A phenylalanine on a short helix lies in the middle of the binding site on this target, a DnaA N-terminal domain-containing protein from Actinomycetota. The binder was a nanobody of 116 residues. All structures and binding outcomes here were computed, and none was measured in an experiment.

Target sequence: MELQEIRNRWNEVLDAVLEVDRVSWLSFFDARLAEFDGTVLTLDFSDARKLSSSHEFSQVRINQHQILTQAIYKVFNIEVRIAEQ

Starting nanobody: QVQLQESGGGLVQAGGSLRLSCAASGNISDFDRVGWYRQAPGKEREFVAGIAGSTTNYADSVKGRFTISRDNAKNTVYLQMNSLKPEDTAVYYCAALDDSANTRYWGQGTQVTVSS

Co-folded model of the target and the binder:
């Protein structure tokens, strides 16, 4: 599975996210798919969000990553982990 | 070079309507994920509405009043803004995420001013 294959069908992933949680759709709508090594999919958001790093981990963000990995599994039948940069 | 140009901003009384346009030009390969954002003076830029394929979604503060739509033949995305309020006053930006080129493009912005 190559990164460009994931990019080509990313709208299907976003649709699957929306079926579960609208807030998660809004969070990932703006993500650029930066890298995929076969296991970890790396998302790129604006650097301004990274500079605002007072909440490195939150329960909301953890849940959103779980929703996204389940949506990716639904579309591609692969298990991935999410990293943000 | 891809360029996004917003238009349709202006001064309007509360309760009025405006339609913003975001037109893409140049060698854009994918104009599928497009969002509207706004920035009021002294505030951070915030999401307003987004369209990906035929799927649309909105910030809670504008849901029911604003409608995002697209005309693929013109490579243009619209934001219909109804029932405008003074708190909608901001510079409105469009942004496109070109998935095929893995690149994000921003427009220069258009001012919307809502007076009471």
């Amino acid at each position: 599975m190559e990164l460009q294959e994931i990019r080509n069908r990313w709208n299907e992933v976003l649709d699957a996210v929306l079926e579960v949680d609208r807030v998660s759709w809004l969070s990932f709508f703006d993500a650029r798919l930066a890298e995929f090594d076969g296991t970890v999919l790396t998302l790129d958001f604006s650097d301004a969000r990274k500079l605002s790093s007072s909440h490195e981990f939150s329960q909301v963000r953890i849940n959103q990553h779980q929703i996204l990995t389940q949506a990716i599994y639904k579309v591609f039948n692969i298990e991935v982990r999410i990293a943000e940069q | 070079q891809v360029q996004l140009q917003e238009s349709g901003g202006g001064l309007v009384q509360a309760g009025g309507s405006l339609r913003l346009s975001c037109a893409a030009s140049g060698n854009i390969s994918d104009f599928d994920r497009v969002g509207w954002y706004r920035q009021a003076p002294g505030k951070e830029r915030e999401f307003v509405a987004g369209i990906a394929g035929s799927t649309t979604n909105y910030a809670d503060s504008v849901k029911g009043r604003f409608t995002i739509s697209r005309d693929n033949a013109k490579n243009t995305v619209y934001l219909q803004m109804n029932s405008l309020k003074p708190e909608d006053t901001a510079v409105y930006y469009c942004a496109a995420l070109d998935d095929s080129a893995n690149t994000r493009y921003w427009g220069q912005g258009t001012q919307v001013t809502v007076s009471s």

Residues are numbered sequentially along each chain, without an antibody numbering scheme. That phenylalanine, the target's F29, shared a helical face with W25 and L26, with R22 at one end and the acidic loop residue D30 at the other. The nanobody met this surface with all three CDR loops and part of its framework. Each mutant was made from the best nanobody so far, called the parent sequence, and compared with it.

R33F, in CDR1, made the nanobody a far worse predicted binder. Its arginine had rested against the target's F29 and hydrogen-bonded to the backbone of F29 and A31. Phenylalanine cannot donate such bonds, which may be why the mutant could not be placed reliably on the target.

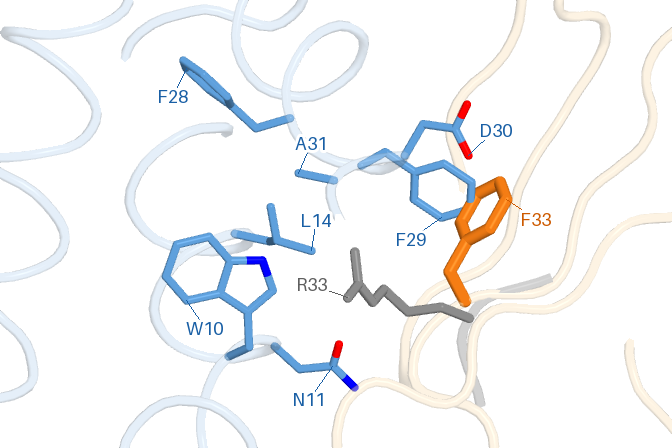
R33F overlaid on the parent's pose near the target's F29, D30 and A31, with the old side chain gray, the new one orange and target residues blue. The close-ups each come from a single predicted structure, whose polar contacts are dashed; a bond that most other predictions lack is treated as absent in the text.

Computationally, the nanobody carrying N57D in CDR2 bound comparably to the parent sequence. Aspartate kept the asparagine's packing against the target's R22, W25 and L26, and turned a hydrogen bond with R22 into a salt bridge. The added charge brought no evident benefit, perhaps because burying it offset the attraction.

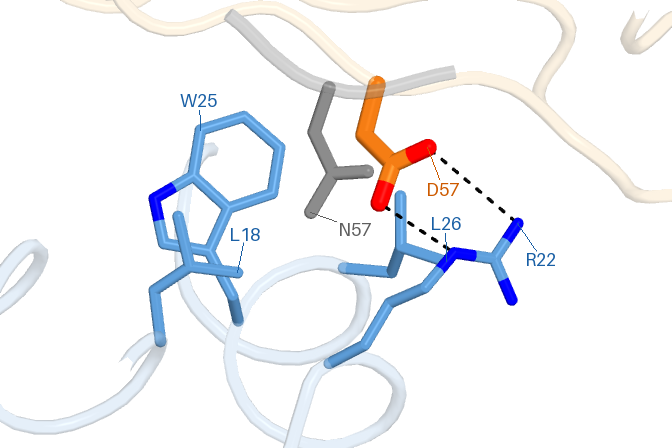
N57D beside the target's L18, R22, W25 and L26.

Following G35A in CDR1, the nanobody was predicted to bind less tightly. Glycine had only grazed the target's F29, whereas the new methyl group pressed against it. An extra contact need not help, and the ring may have needed the space that glycine left open.

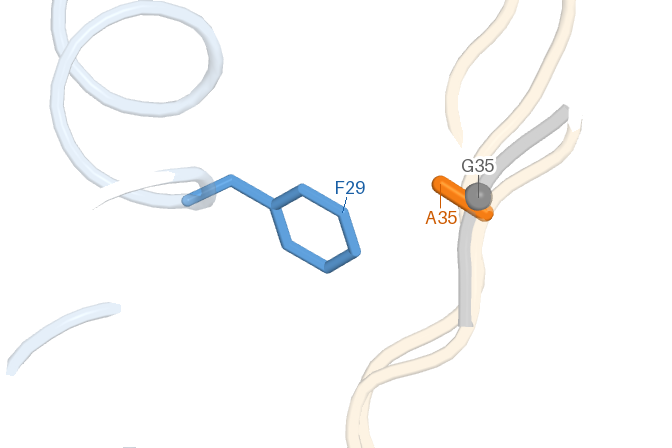
G35A next to the target's F29.

The nanobody bearing R104Y in CDR3 engaged the modelled target more tightly than the parent sequence did. Tyrosine gave up arginine's salt bridge with the target's D30, but still hydrogen-bonded to that residue's backbone and lay against D30, D47 and L51. The binder's Y37 also gained contact with the target's L51 and S52, and the binder's E44 with the target's S53. This broader packing plausibly outweighed the lost charge pair, and R104Y was carried forward.

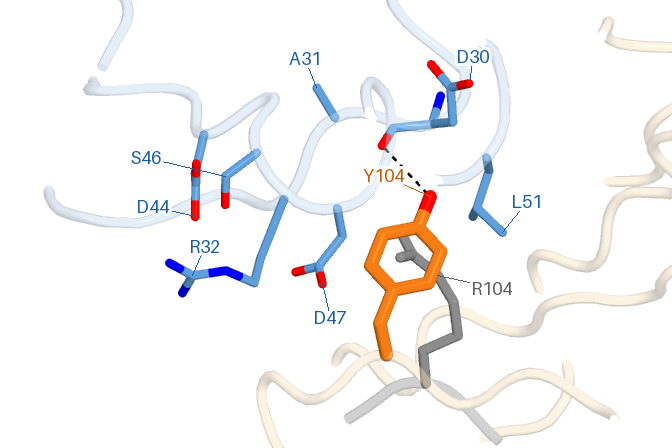
R104Y among the target's D30, R32, D47 and L51.

With N102R, also in CDR3, predicted binding deteriorated. Asparagine had packed against and hydrogen-bonded to the target's R7 and R32. Arginine retained a backbone hydrogen bond to R32 but brought a positive charge close to R7, so repulsion was a likely cause.

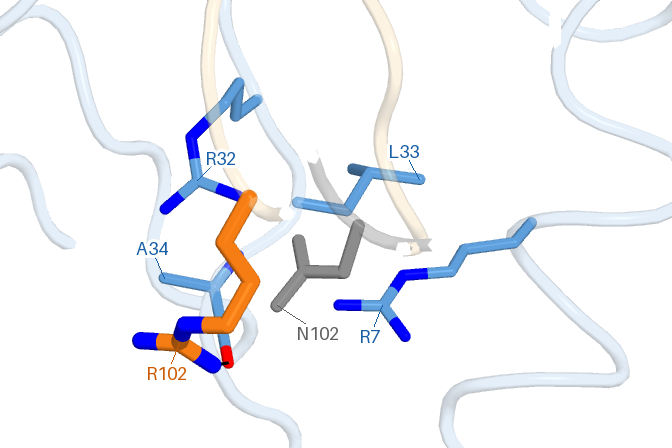
N102R near the target's R7, R32 and L33.

R33M left the nanobody much worse at binding in the prediction, and again no dependable pose emerged. Methionine is long and flexible like arginine, but cannot donate hydrogen bonds to the backbone of the target's F29 and A31. Both replacements thus suggested that hydrophobic bulk could not stand in for arginine's polar tip.

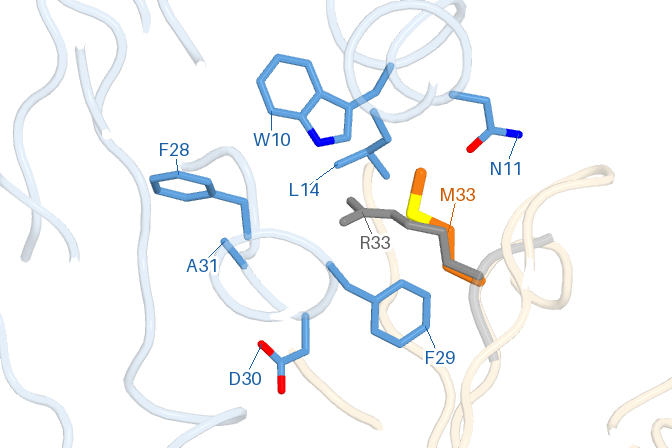
R33M overlaid on the parent's pose near the target's F29, D30 and A31.

In the calculation, the G53T mutant of CDR2 compared unfavorably with the parent sequence. Threonine formed a hydrogen bond with the target's N11, which glycine had hardly reached. However, the binder's D32 lost its own bond to N11, and its T55 and N102 lost contacts with the target's W25 and R7, respectively. The new bond seemed to come at the expense of existing ones.

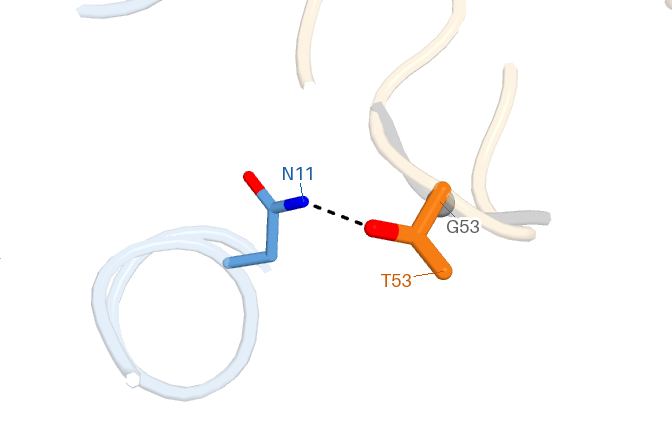
G53T beside the target's N11.

After G35Y, the expected binding was weaker. Unlike glycine, tyrosine packed against the target's F29 and hydrogen-bonded to its backbone. Yet the binder's A52 came away from F29, and its T55 from the target's W25. As with alanine, filling this space appeared to spoil the fit.

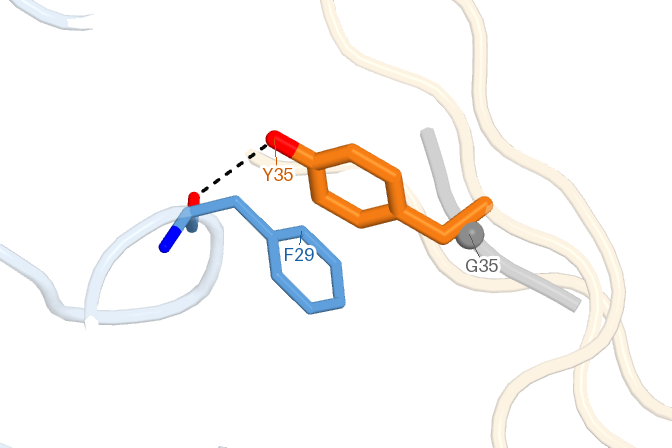
G35Y next to the target's F29.

The nanobody bearing T55L in CDR2 was predicted to hold the target far less tightly than the parent sequence did. Threonine had hydrogen-bonded to the target's D15 and leaned on W25. Leucine did neither and simply lay against D15, while the binder's A52 lost touch with the target's F29. Replacing a carboxylate's hydrogen-bond partner with hydrocarbon was probably costly.

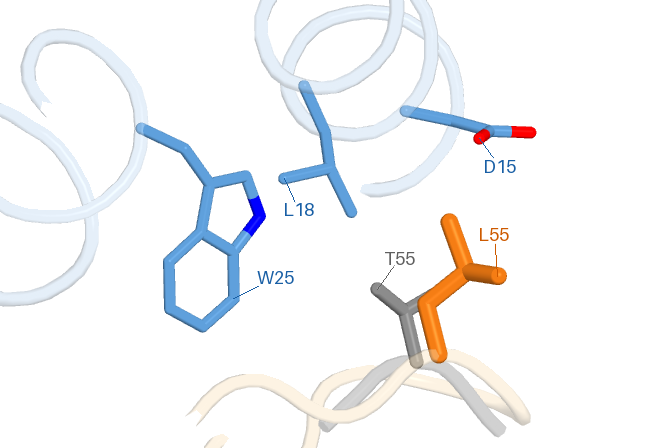
T55L with the target's D15, L18 and W25.

With G50R in CDR2, computed binding fell sharply. The glycine had sat just within reach of the target's W25 and F29. The mutant yielded no trustworthy pose to inspect, but a long, charged side chain presumably had no room against these rings.

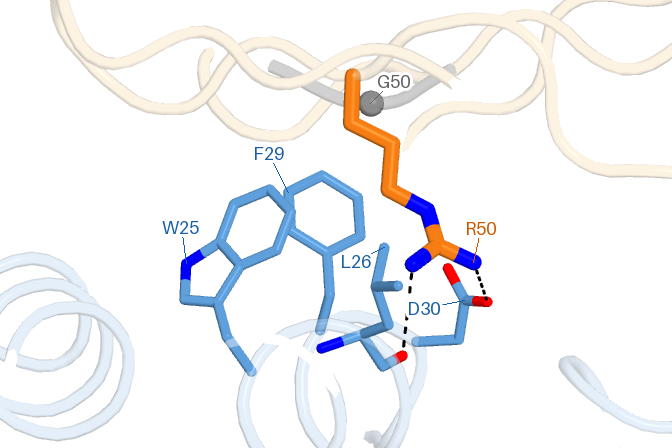
G50R with the target's W25, L26, F29 and D30.

Y104I made no appreciable difference to predicted binding. Isoleucine kept none of tyrosine's contacts with the target's D30, D47 and L51, and the packing of the binder's Y37 and E44 against the target's L51 to S53 stretch also went. Elsewhere in CDR3, L97 gained contact with the target's D30 and D99 with its R7, which may have compensated. The parent sequence kept tyrosine.

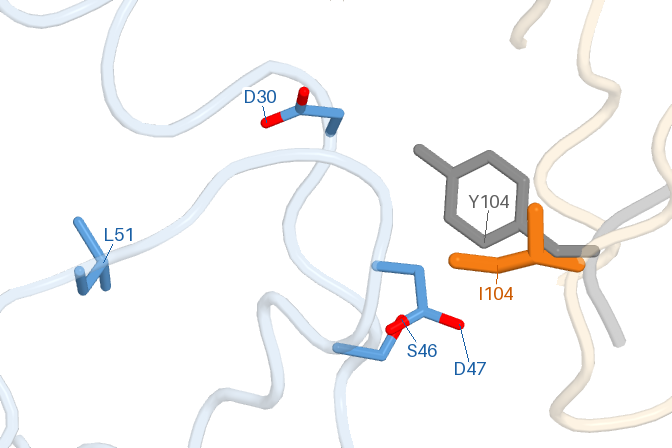
Y104I near the target's D30, D47 and L51.

Computationally, the nanobody carrying A95G in CDR3 was on a par with the parent sequence. Removing the methyl group ended this position's contact with the target's L51, and the binder's Y37 and E44 again lost packing nearby. The binder's N57 regained contact with the target's R22. The lost contacts seemed individually dispensable, though the parent sequence retained alanine.

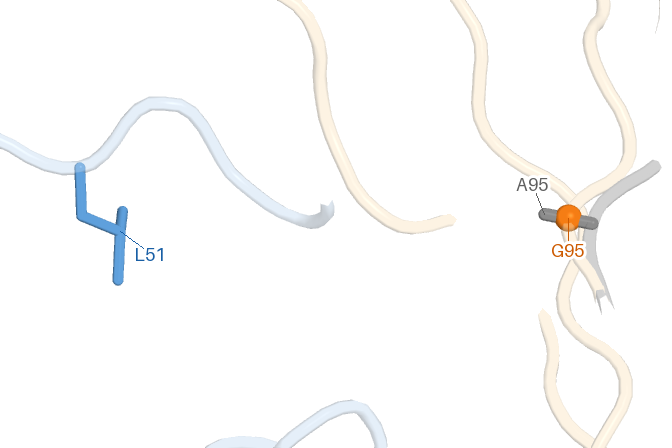
A95G beside the target's L51.

Following Y58A in CDR2, the nanobody was expected to bind about as tightly as before. This position hydrogen-bonded to the target's R22 through its backbone, which alanine did equally well. The ring apparently contributed little.

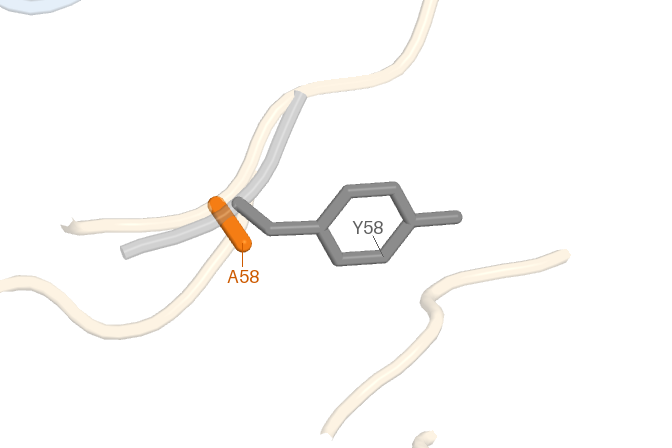
Y58A, with no target residue near enough to be drawn.

The nanobody bearing G35K engaged the target much less tightly than the parent sequence in the model. Where glycine had left a gap, lysine packed against the target's F29 and formed a salt bridge with D30. The binder's Y37, however, lost its hydrogen bond to the target's D30 and its packing on L51 and S52. Small, aromatic and charged side chains had all fared worse than glycine, pointing to a lack of room.

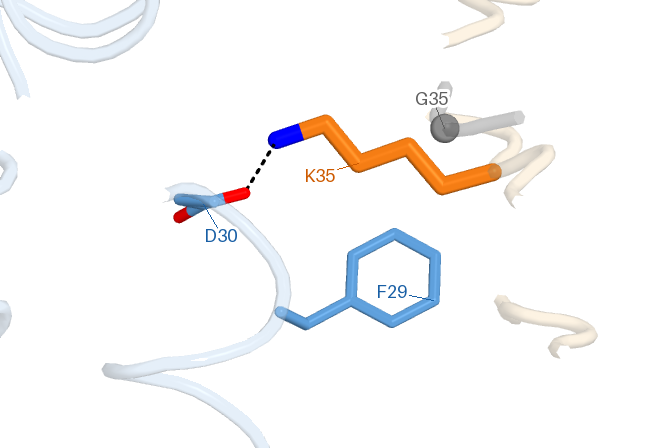
G35K with the target's F29 and D30.

With N57Q, predicted binding improved over the parent sequence. In that parent, the asparagine packed only against the target's W25. Glutamine, one methylene longer, kept this contact, reached the target's L18 and hydrogen-bonded to R22. Since the shorter aspartate had brought no gain earlier, reach seemed more useful here than charge. N57Q joined R104Y in the parent sequence.

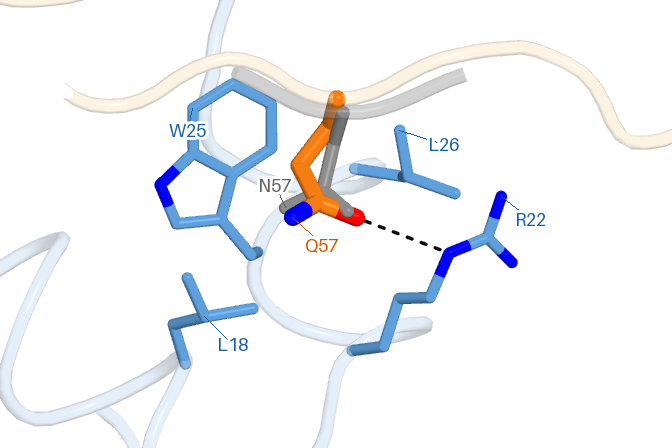
N57Q among the target's L18, R22, W25 and L26.

A52Y, in CDR2, made the nanobody a better predicted binder. Alanine had touched only the target's F29. Tyrosine extended across W10, N11 and L14 as well and hydrogen-bonded to the backbone of N11, although the binder's D32 lost its bond to that residue. This side of F29 apparently offered a largely hydrophobic patch with room for a ring. A52Y was carried forward too.

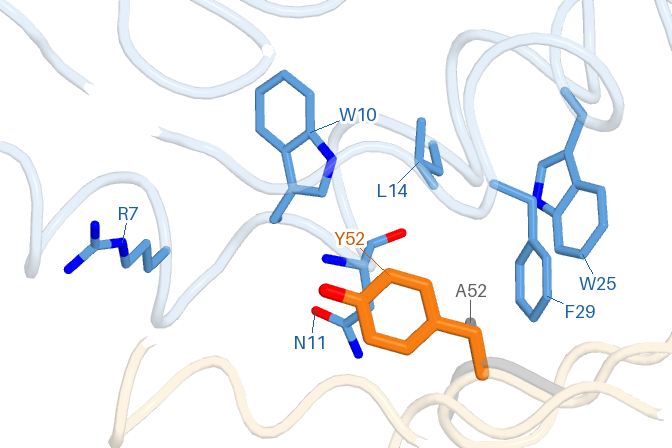
A52Y with the target's W10, N11, L14 and F29.

In the computed comparison, the Y104F mutant bound far less favorably than the parent sequence. Without the hydroxyl, the ring still lay against the target's D30 and D47 but lost L51 and the hydrogen bond to the D30 backbone. The binder's E44 and R45 also let go of the target's S53. Isoleucine had lacked the same hydrogen bond at no clear cost in an earlier parent, so that bond alone could not explain the drop. Possibly a ring beside two carboxylates needed a polar tip, whereas a smaller residue could stay clear.

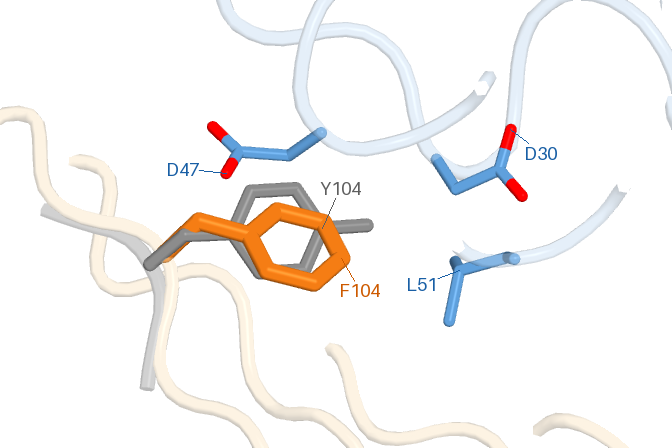
Y104F near the target's D30, D47 and L51.

After Y58W, the nanobody was predicted to bind much as the parent sequence did. The backbone hydrogen bond to the target's R22 persisted, and the larger ring added no contact. As with alanine, the side chain seemed to matter little, and tyrosine was kept.

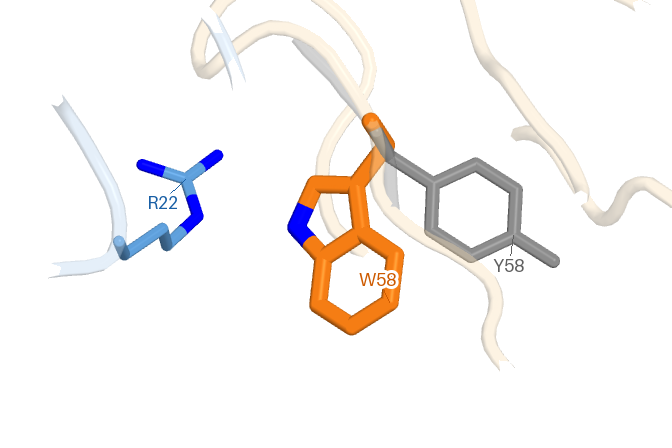
Y58W beside the target's R22.

The best design overall carried A52Y+N57Q+R104Y. It had a confidently modelled interface and was predicted to bind far better than the starting nanobody.

Final sequence: QVQLQESGGGLVQAGGSLRLSCAASGNISDFDRVGWYRQAPGKEREFVAGIYGSTTQYADSVKGRFTISRDNAKNTVYLQMNSLKPEDTAVYYCAALDDSANTYYWGQGTQVTVSS

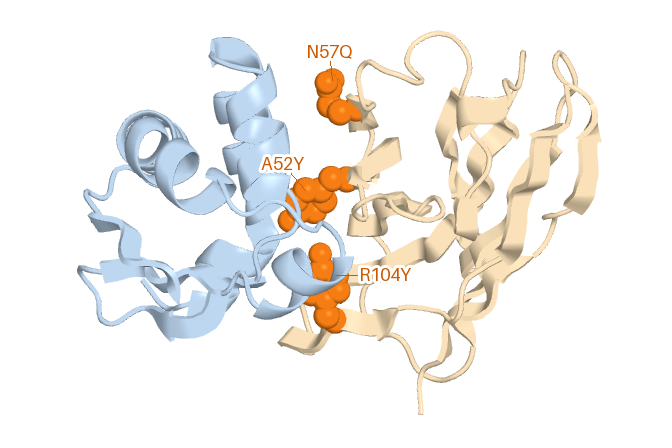
The final complex, with the target pale blue, the nanobody pale orange and the side chains that differ from the start as orange spheres.

The predictions favored a binder that surrounded the target's F29 without crowding it. That meant arginine at binder position 33 to bond with the target's backbone, glycine at 35 and 50 to leave room, and tyrosine at 52 to cover the target's W10, N11 and L14. Around this center, they favored polar side chains matched to their partners: threonine at binder position 55 for the target's D15, glutamine at 57 for L18, R22 and W25, and asparagine at 102 for R7 and R32. Tyrosine at binder position 104 suited the target's D30, D47 and L51, although isoleucine was tolerated, and positions 58 and 95 accepted the substitutions tried.

The changes to avoid, by these predictions, were hydrophobic replacements at binder positions 33 and 55, added bulk at 35, 50 and 53, a positive charge at 102, and phenylalanine at 104. A new hydrogen bond or salt bridge was no guarantee of better predicted binding, especially when neighboring contacts were lost in making it.